Editing a nanobody against a DUF3224 domain protein

An arginine is the most distinctive residue at this site: a positive charge on a strand, with greasy residues not far away. The target is a DUF3224 domain-containing protein from Gammaproteobacteria, and the binder is a nanobody.

Target sequence: MKASGTFDINLDPQNDAFAPVGRIIIDKTYLGDLSGSGIGQMISKRTPDGHAAYAAIEEFNGELNGKSGGFTLLHQGLMSADSQQLHIQIIEGSGHGDLVGISGTLDIIQSEQSHSYQLHFELSED

Starting nanobody sequence: QVQLQQSGGGLVQAGGSLRLSCAASGRTFRTDDMGWFRQAPGKEREFVGGIFRLIRVTTYADSVRGRFTISRDDAKATVYLQMNSLKPEDTAVYYCATGKDSSGFGTVEGYDIWGQGTQVTVSS

This is the structural model for those sequences.
């Protein structure tokens, strides 16, 4: 099944005295087929040569096609001069409320005007 | 080392539009996170908006959201700031910047290479 829409995002850098890799609070507002909030934490690193990586855990709470509940997303991003790989997946077993048994992946499409998402998901009763 | 050369700017009447350009030289442009900042007289440098390629987001300060648009042209190694519906409060020196790593998104401390600045003046 597919769900789509857009989101707004705020990034709030944190100051962790002993951490070598910066941590950022992610605060998303999802619009469209997902409607609600995504609150997460990200760590990231960029090399002098322009390679970069990030990892994040994001908690969604709200509605999916009118079903109320939530789930947890795991983000893994890699980038170089020649390529970008972004994998965002629902942590299996993280669904709650009407979204118990949800699984899937999330794609982000960045454009000049906005950034949109496509959630590819399944709901299992078993 | 990356260098940022800014162009555009000038005097415009309220309600008008301007497009600022920021041309980068160096080997990391395609992977850099690019931001725009501005500094009005007597004020601190503030975040306007940024394009963050690693996480595939573009974000804007609330004061410019819906009026300003950031874009990039990888072939020209250039980032643009399209400013529409300009207000006298938008009068400032505008700076483009690139980050030293991704930990400082949207803060002055997160950027270590800055353009020279471009004056934008919006008259009533």
């Amino acid at each position: 099944m597919k769900a789509s829409g857009t989101f707004d995002i705020n990034l709030d850098p944190q100051n962790d005295a002993f951490a070598p890799v910066g941590r950022i609070i992610i605060d998303k507002t999802y619009l469209g087929d997902l409607s609600g909030s995504g609150i997460g934490q990200m760590i990231s690193k960029r090399t002098p040569d322009g390679h970069a990586a990030y990892a994040a855990i994001e908690e969604f709470n709200g509605e999916l096609n009118g079903k109320s509940g939530g789930f947890t997303l795991l983000h893994q991003g890699l980038m170089s001069a020649d390529s970008q790989q972004l994998h965002i997946q629902i942590i299996e077993g993280s669904g709650h409320g009407d979204l118990v048994g949800i699984s899937g992946t999330l794609d982000i499409i960045q454009s000049e005007q906005s950034h949109s998402y496509q959630l590819h998901f399944e709901l299992s009763e078993d | 080392q990356v260098q940022l050369q800014q162009s555009g700017g000038g005097l415009v009447q309220a309600g008008g539009s301007l497009r600022l350009s920021c041309a980068a030289s160096g080997r990391t442009f395609r992977t850099d996170d690019m931001g725009w900042f501005r500094q009005a007289p007597g004020k601190e440098r503030e975040f306007v908006g940024g394009i963050f390629r690693l996480i595939r987001v573009t974000t804007y300060a609330d004061s410019v959201r819906g009026r300003f648009t950031i874009s990039r042209d990888d072939a020209k190694a250039t980032v643009y700031l399209q400013m529409n519906s300009l207000k006298p409060e938008d009068t400032a020196v505008y700076y483009c910047a690139t980050g030293k790593d991704s930990s400082g998104f949207g803060t002055v401390e997160g950027y270590d290479i800055w353009g020279q600045g471009t004056q934008v003046t919006v008259s009533s």

Both chains are numbered sequentially as shown. The arginine is the target's R46. In the starting model, the nanobody's D33 forms a salt bridge with it. Around it lie hydrophobic target residues such as L11, I24, M42 and Y54, and polar ones such as S44 and Q84. Structures and outcomes alike are computed predictions, and no experiment has checked them. Each mutant below is compared with the current lead, which is the starting nanobody at first.

1. Does V57I + S103N, one mutation in CDR2 and one in CDR3, reduce the binder's affinity for the target?
Result: No, predicted affinity seems to increase, and this mutant becomes the current lead. V57 packs on the target's F7, I9 and H115. I57 keeps those contacts, and its backbone gains a hydrogen bond to Q110. S103 packs on G22, while N103 hydrogen-bonds to S44. Asparagine's polar side chain probably suits that serine, but the pair was modelled together, so neither mutation can take the credit.

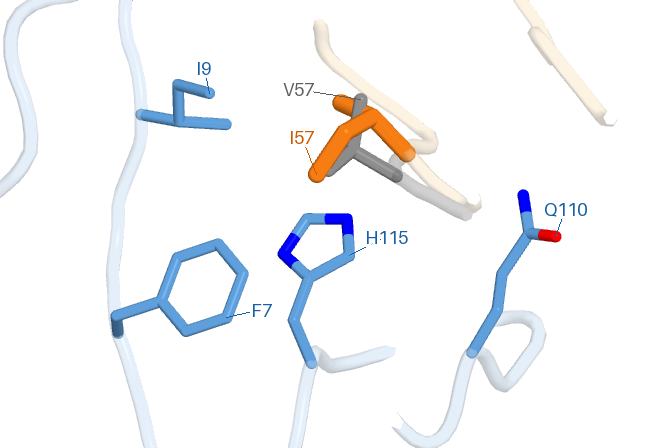
V57I in close-up, with the old side chain gray, the new one orange and target residues F7, I9, Q110 and H115 blue. The close-ups each come from a single predicted structure, whose polar contacts are dashed; only those that persist from model to model count as bonds in the text.

2. How's binding affected by F105Q, in CDR3?
Result: Negatively, according to the prediction, so the current lead stays. F105 packs on the target's L11, I24, M42 and S44. Q105 keeps only I24. Elsewhere the binder's D101 gains a salt bridge with K45, which evidently doesn't make up the difference. The likely reason is polarity: glutamine is a poor stand-in for an aromatic ring on a mostly hydrophobic patch.

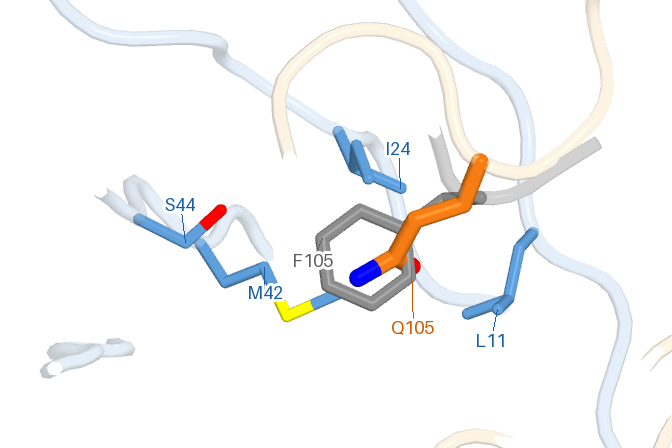
F105Q in close-up, with target residues L11, I24, M42 and S44.

3. Would you be able to tell me whether D32Y + I57L, in CDR1 and CDR2, damages the interface between this binder and the target?
Result: Yes, predicted binding likely suffers, and the current lead is unchanged. L57 keeps I57's packing on F7, I9 and H115 and its backbone hydrogen bond to Q110, and adds L11. D32 only grazes R46, and Y32 does little more, brushing R46 and P48. The contacts don't explain the loss. One possibility is that removing a negative charge near R46 hurts, but the two mutations can't be separated.

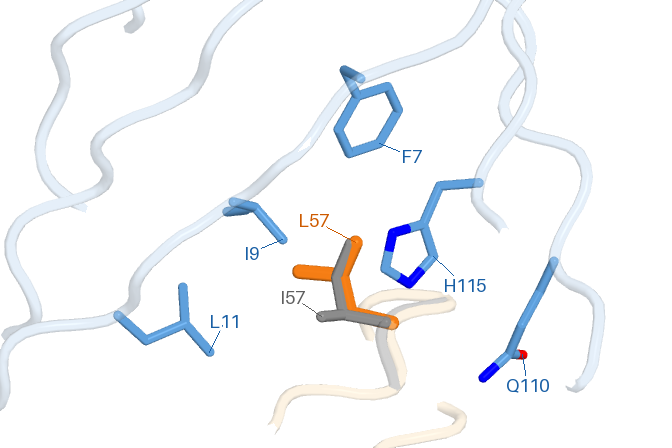
I57L in close-up, with target residues F7, I9, L11, Q110 and H115.

4. Is the I51V + R56N variant, with both mutations in CDR2, a stronger binder?
Result: No, it's predicted to be a weaker binder, and the current lead stands. R56 packs on the target's L86, and its side chain hydrogen-bonds to the backbone of I108. N56 has no lasting contact, perhaps because asparagine is much shorter. I51 only grazes Q110, and V51 loses even that. The whole pose also shifts: T58 loses hydrogen bonds to Q110 and H115, while F52 gains packing on I24 and M42. That makes blame hard to assign.

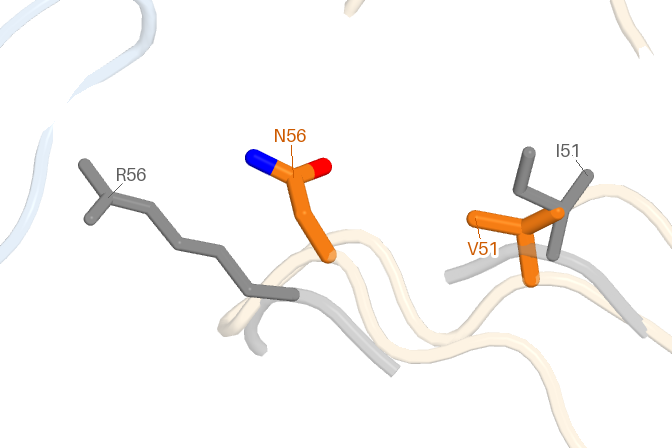
R56N and I51V in close-up, with the old binder laid onto the new pose and no target residue close enough to be drawn.

5. For the T31L + L54F variant, in CDR1 and CDR2, indicate the direction of any change in binding to the target.
Result: Downward: predicted binding deteriorates, and the current lead remains. T31 has a backbone hydrogen bond to R46, a side-chain hydrogen bond to the backbone of G50, and packing on G50, M79 and S80. L31 keeps none of these. F54 retains L54's packing on A52, A53, Y54 and M79 and reaches G77 and L78 too. Leucine has no hydroxyl to replace threonine's hydrogen bond, which may contribute, though the mutations came together.

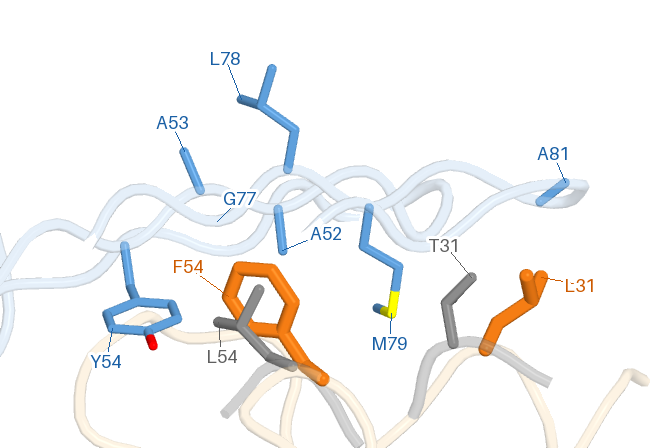
L54F and T31L in close-up, with target residues A52, A53, Y54, G77, L78, M79 and A81.

6. Does L54M, a single mutation in CDR2, reduce the binder's affinity for the target?
Result: Yes, predicted affinity seems to decrease, so the current lead holds its place. M54 keeps all of L54's packing on A52, A53, Y54 and M79 and adds S44. The binder's R53 gains packing on M79 as well. By contacts alone this should look at least as good, so they don't explain the result. With only one mutation here, though, the predicted loss does belong to position 54.

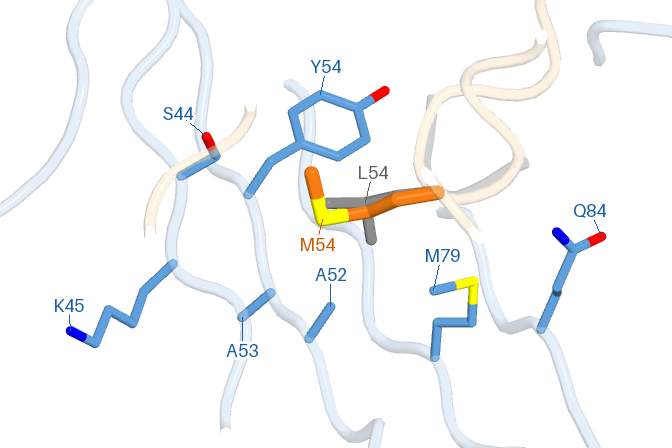
L54M in close-up, with target residues S44, K45, A52, A53, Y54, M79 and Q84.

7. How's binding affected by T31G + D33Y, both in CDR1?
Result: Negatively, by prediction, and the current lead carries on. D33 packs on R46 and forms a salt bridge with it, while Y33 has no steady contact. T31's hydrogen bonds to R46 and G50 go as well, leaving G31 just grazing M79. The binder's D32 now packs on R46. Tyrosine carries no negative charge to pair with the arginine, a plausible part of the loss, but T31G may share the blame.

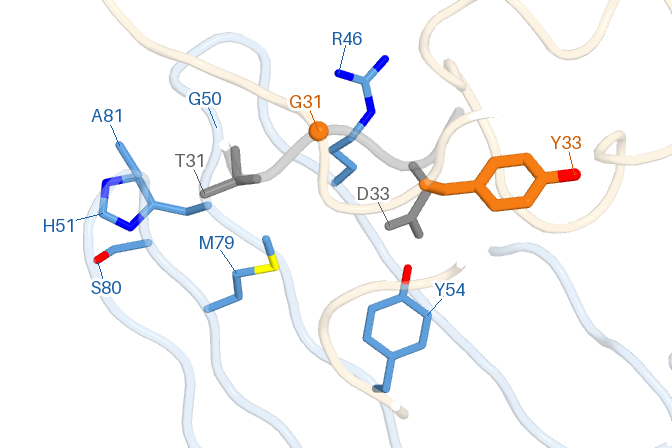
T31G and D33Y in close-up, with target residues R46, G50, H51, Y54, M79, S80 and A81.

8. Would you be able to tell me whether F52Q, in CDR2, damages the interface between this binder and the target?
Result: Yes, predicted binding likely suffers, and by a wide margin, so the current lead stays. F52 packs on the target's L11. Q52 leaves it and only skims M42. The binder's F105 also loses its packing on I24 and M42, while R53 gains M79. Swapping a hydrophobic ring for a polar side chain beside L11 is the probable problem.

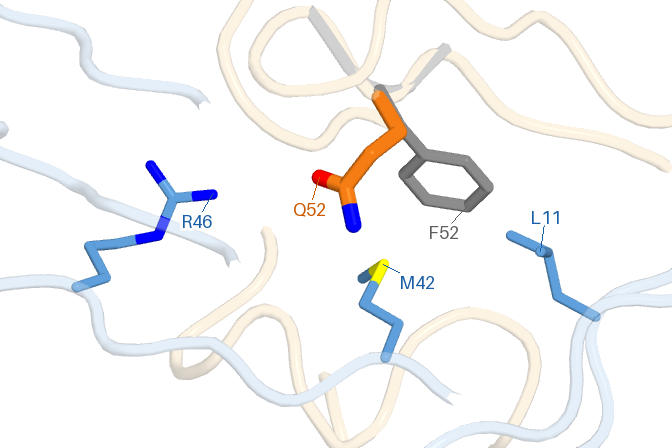
F52Q in close-up, with target residues L11, M42 and R46.

9. Is the L54A + G99S variant, in CDR2 and CDR3, a stronger binder?
Result: No, it's predicted to be a far weaker binder, and the current lead is kept. L54 packs on A52, A53, Y54 and M79, but A54 holds on to M79 alone. G99 only grazes R46, whereas S99 gains a backbone hydrogen bond to it. Alanine is probably too small to fill leucine's place, though this pair can't show how much G99S matters.

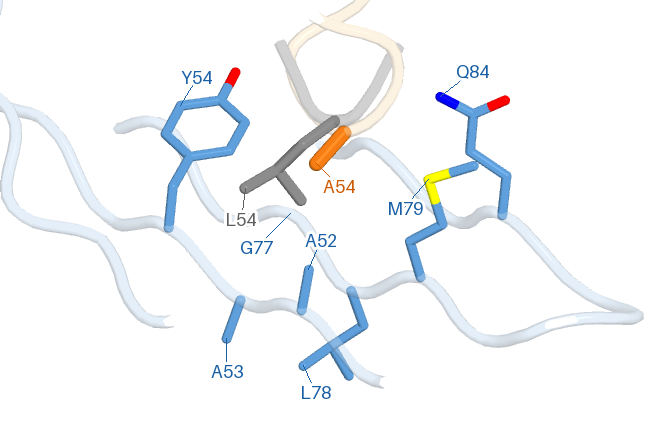
L54A in close-up, with target residues A52, A53, Y54, G77, L78, M79 and Q84.

10. For the R30F + I57V variant, in CDR1 and CDR2, indicate the direction of any change in binding to the target.
Result: Upward: predicted binding improves, and this mutant becomes the current lead. Position 57 returns to its starting valine. V57 packs on I9 but loses F7 and H115, and keeps the backbone hydrogen bond to Q110. R30 barely meets A81, and F30 barely meets R46. The gains lie elsewhere: R53 packs on M79 and hydrogen-bonds to the backbone of S80, and L54's backbone hydrogen-bonds to Q84. The contacts don't show which mutation helps.

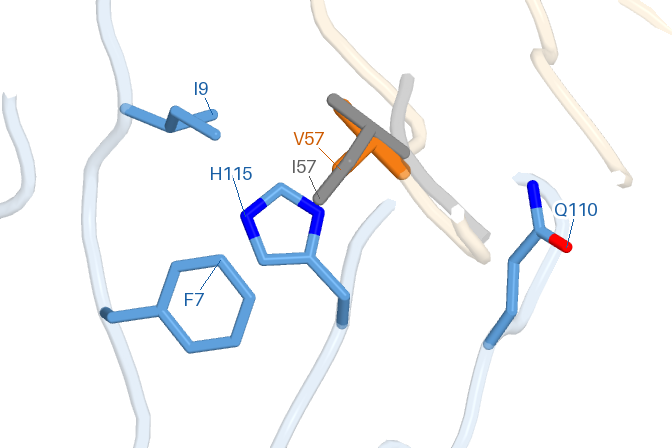
I57V in close-up, with target residues F7, I9, Q110 and H115.

11. Does R56I + G99D, in CDR2 and CDR3, reduce the binder's affinity for the target?
Result: Yes, predicted affinity seems to decrease, and the current lead stays. I56 keeps R56's packing on Q84, L86, I108 and Q110 but loses the side-chain hydrogen bonds to Q84 and to the backbone of I108. D99 keeps G99's backbone hydrogen bond to R46. Isoleucine's side chain can't hydrogen-bond, which may explain part of the drop. V57 and T58 also lose hydrogen bonds, and G99D's share is unknown.

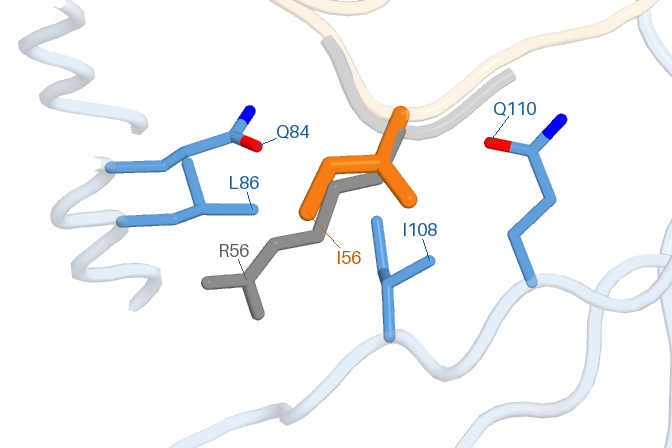
R56I in close-up, with target residues Q84, L86, I108 and Q110.

12. How's binding affected by F30R + F52L, in CDR1 and CDR2?
Result: Negatively, and heavily so in the prediction, leaving the current lead in place. F30R restores the starting arginine, which finds no steady contact where F30 just touched R46. F52 merely grazes Q110 in the lead, while L52 packs on L11, so the local contacts don't explain the fall. The pose shifts too: R56 loses I108, and V57 and T58 lose hydrogen bonds to Q110 and S111. Neither mutation can be singled out.

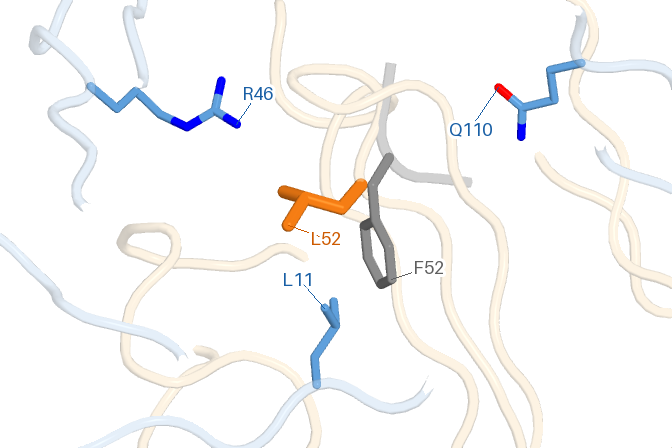
F52L in close-up, with target residues L11, R46 and Q110.

13. Would you be able to tell me whether G106V, in CDR3, damages the interface between this binder and the target?
Result: No, it likely benefits binding, as modelled, and this mutant becomes the current lead. G106 has no steady contact with the target, while V106 packs on L11 and P13. A hydrophobic side chain where there was none probably suits those two neighbors. D33's salt bridge with R46 also reappears, although T58 loses hydrogen bonds to Q110 and to the backbone of S111.

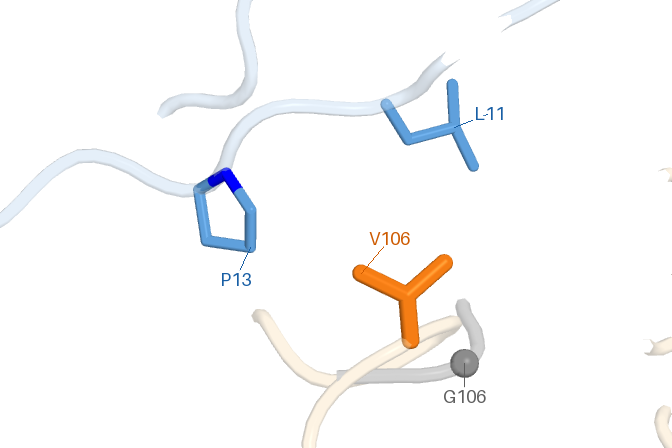
G106V in close-up, with target residues L11 and P13.

14. Is the F29I + L54V variant, in CDR1 and CDR2, a stronger binder?
Result: No, it's predicted to be a much weaker binder, and the current lead remains. V54 keeps L54's packing on A52, A53 and M79 but loses Y54 and the backbone hydrogen bond to Q84. I29 gains packing on G50 and A81, where F29 has no steady contact. Valine's smaller side chain may fall short of Y54, but F29I could also be at fault.

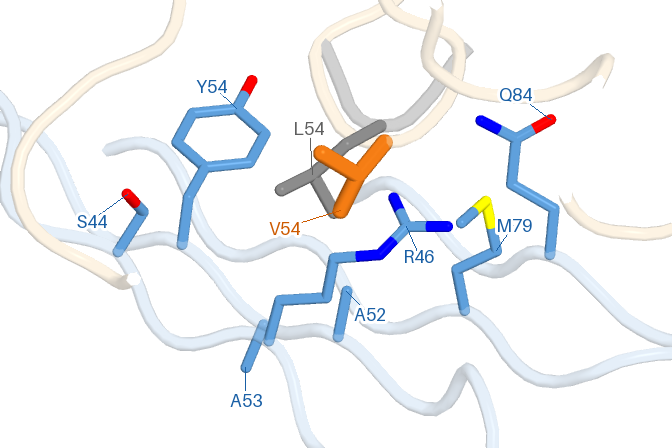
L54V in close-up, with target residues S44, R46, A52, A53, Y54, M79 and Q84.

15. For the F52I + F105R variant, in CDR2 and CDR3, indicate the direction of any change in binding to the target.
Result: No directional change is predicted, and the current lead stays. That is surprising, because F105 packs on L11, I24, M42 and S44, while R105 only grazes I24. F52 packs on L11, which I52 barely meets, and D33 loses its salt bridge with R46. New contacts from I55 to L11, R56 to Q110 and D62 to N10 may offset the losses, but the contacts don't settle it.

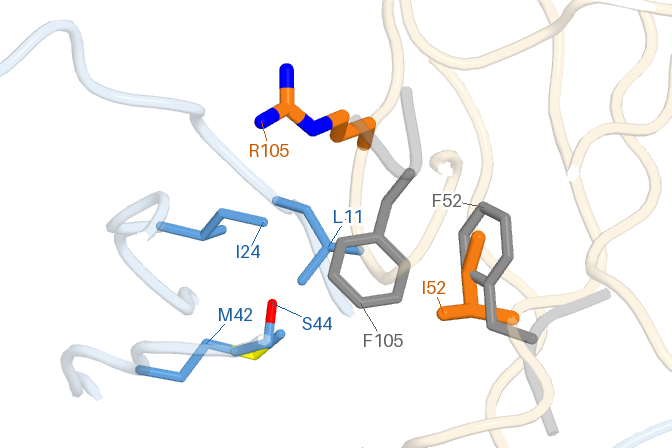
F105R and F52I in close-up, with target residues L11, I24, M42 and S44.

16. Does G99S, in CDR3, reduce the binder's affinity for the target?
Result: No, predicted affinity seems to increase, and this mutant becomes the current lead. S99 touches R46 as lightly as G99 does, so its own contacts explain little. The changes are elsewhere in CDR3: D101 packs on P48, and N103 gains a hydrogen bond to R46. Serine may slightly alter how the loop rests, though that is only a guess. R65 gives up its packing on D8.

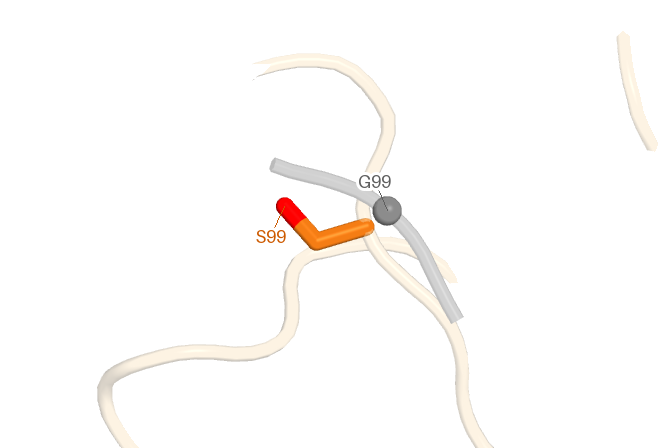
G99S in close-up, with no target residue close enough to be drawn.

17. How's binding affected by D33K + V57P, in CDR1 and CDR2?
Result: Negatively, with a large predicted drop, so the current lead stays. In the lead, D33 forms a salt bridge with R46, while V57 packs on F7 and I9 and has a backbone hydrogen bond to Q110. The model can't place this mutant reliably, so there are no new contacts to read. Lysine would set a positive charge against the arginine's own, a likely handicap, but V57P may matter just as much.

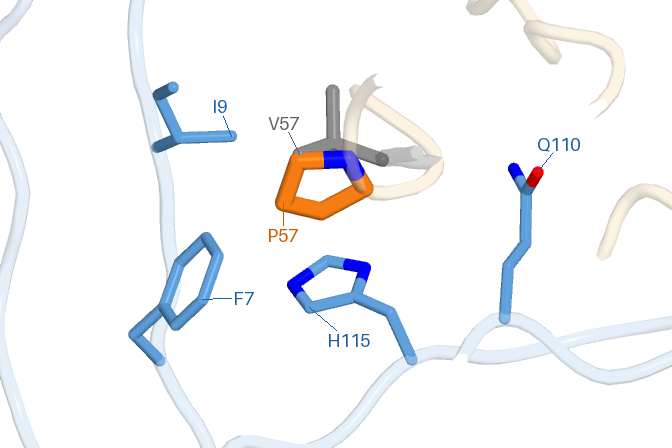
V57P in close-up, with the variant laid onto the earlier design's pose and target residues F7, I9, Q110 and H115.

18. Would you be able to tell me whether R53V, in CDR2, damages the interface between this binder and the target?
Result: No, predicted binding likely holds at about the same level, and the current lead is not replaced. R53's hydrogen bond to Q84 comes from its backbone, and V53 keeps it while also packing on M79. That probably explains why the side chain can change so freely. T58 gains a hydrogen bond to Q110, and T31 loses its packing on A81.

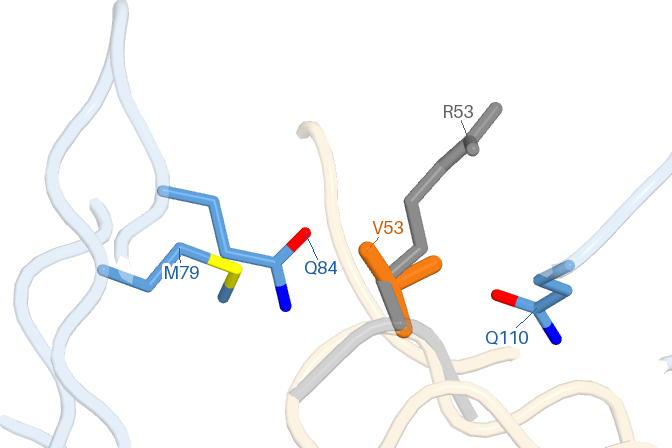
R53V in close-up, with target residues M79, Q84 and Q110.

The overall best is therefore the G99S mutant, which is predicted to bind far better than the starting nanobody. It differs from the start by R30F, G99S, S103N and G106V.

Final nanobody sequence: QVQLQQSGGGLVQAGGSLRLSCAASGRTFFTDDMGWFRQAPGKEREFVGGIFRLIRVTTYADSVRGRFTISRDDAKATVYLQMNSLKPEDTAVYYCATSKDSNGFVTVEGYDIWGQGTQVTVSS

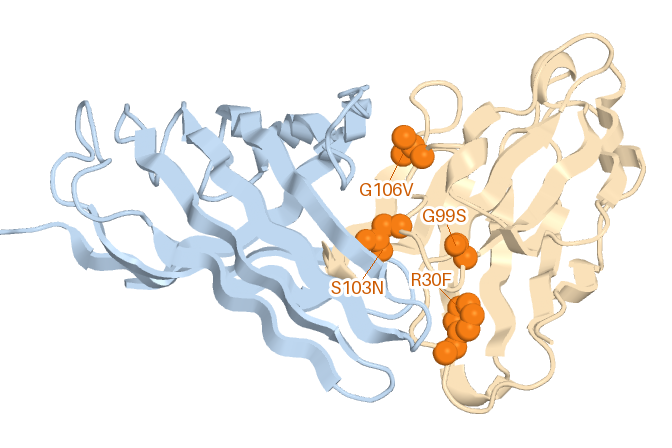
The whole final complex, with the target pale blue, the binder pale orange and the side chains that differ from the start shown as orange spheres.

What this target wants from a binder

The predictions favor a negative charge facing R46. In the final model, D32 and D33 both form salt bridges with it. Mutants that lost either aspartate did worse, though always alongside a second mutation. T31 is also best left alone on present evidence, with the same caveat.

Position 54 gives the most consistent message: keep leucine, against A52, A53, Y54 and M79. Methionine alone lowered the prediction, and phenylalanine, alanine and valine fell in pairs. Nearby, R56 seems to need both reach and hydrogen bonding toward Q84 and I108, since asparagine and isoleucine each came with a loss. Position 53 is more forgiving.

Around L11, hydrophobic side chains are generally favored. V106 helped on its own, and glutamine hurt at both 52 and 105. The rule has limits: F52L failed alongside F30R, while F52I + F105R broke even. Position 57 accepts valine or isoleucine against F7 and I9. Leucine and proline there came with losses, but never alone.

In CDR3, N103 offers polar contacts to S44 and R46, though its benefit was never isolated. S99 is favored on its own, for reasons the contacts don't reveal. Above all, avoid placing positive charge opposite R46, trimming L54, or putting glutamine against the hydrophobic patch.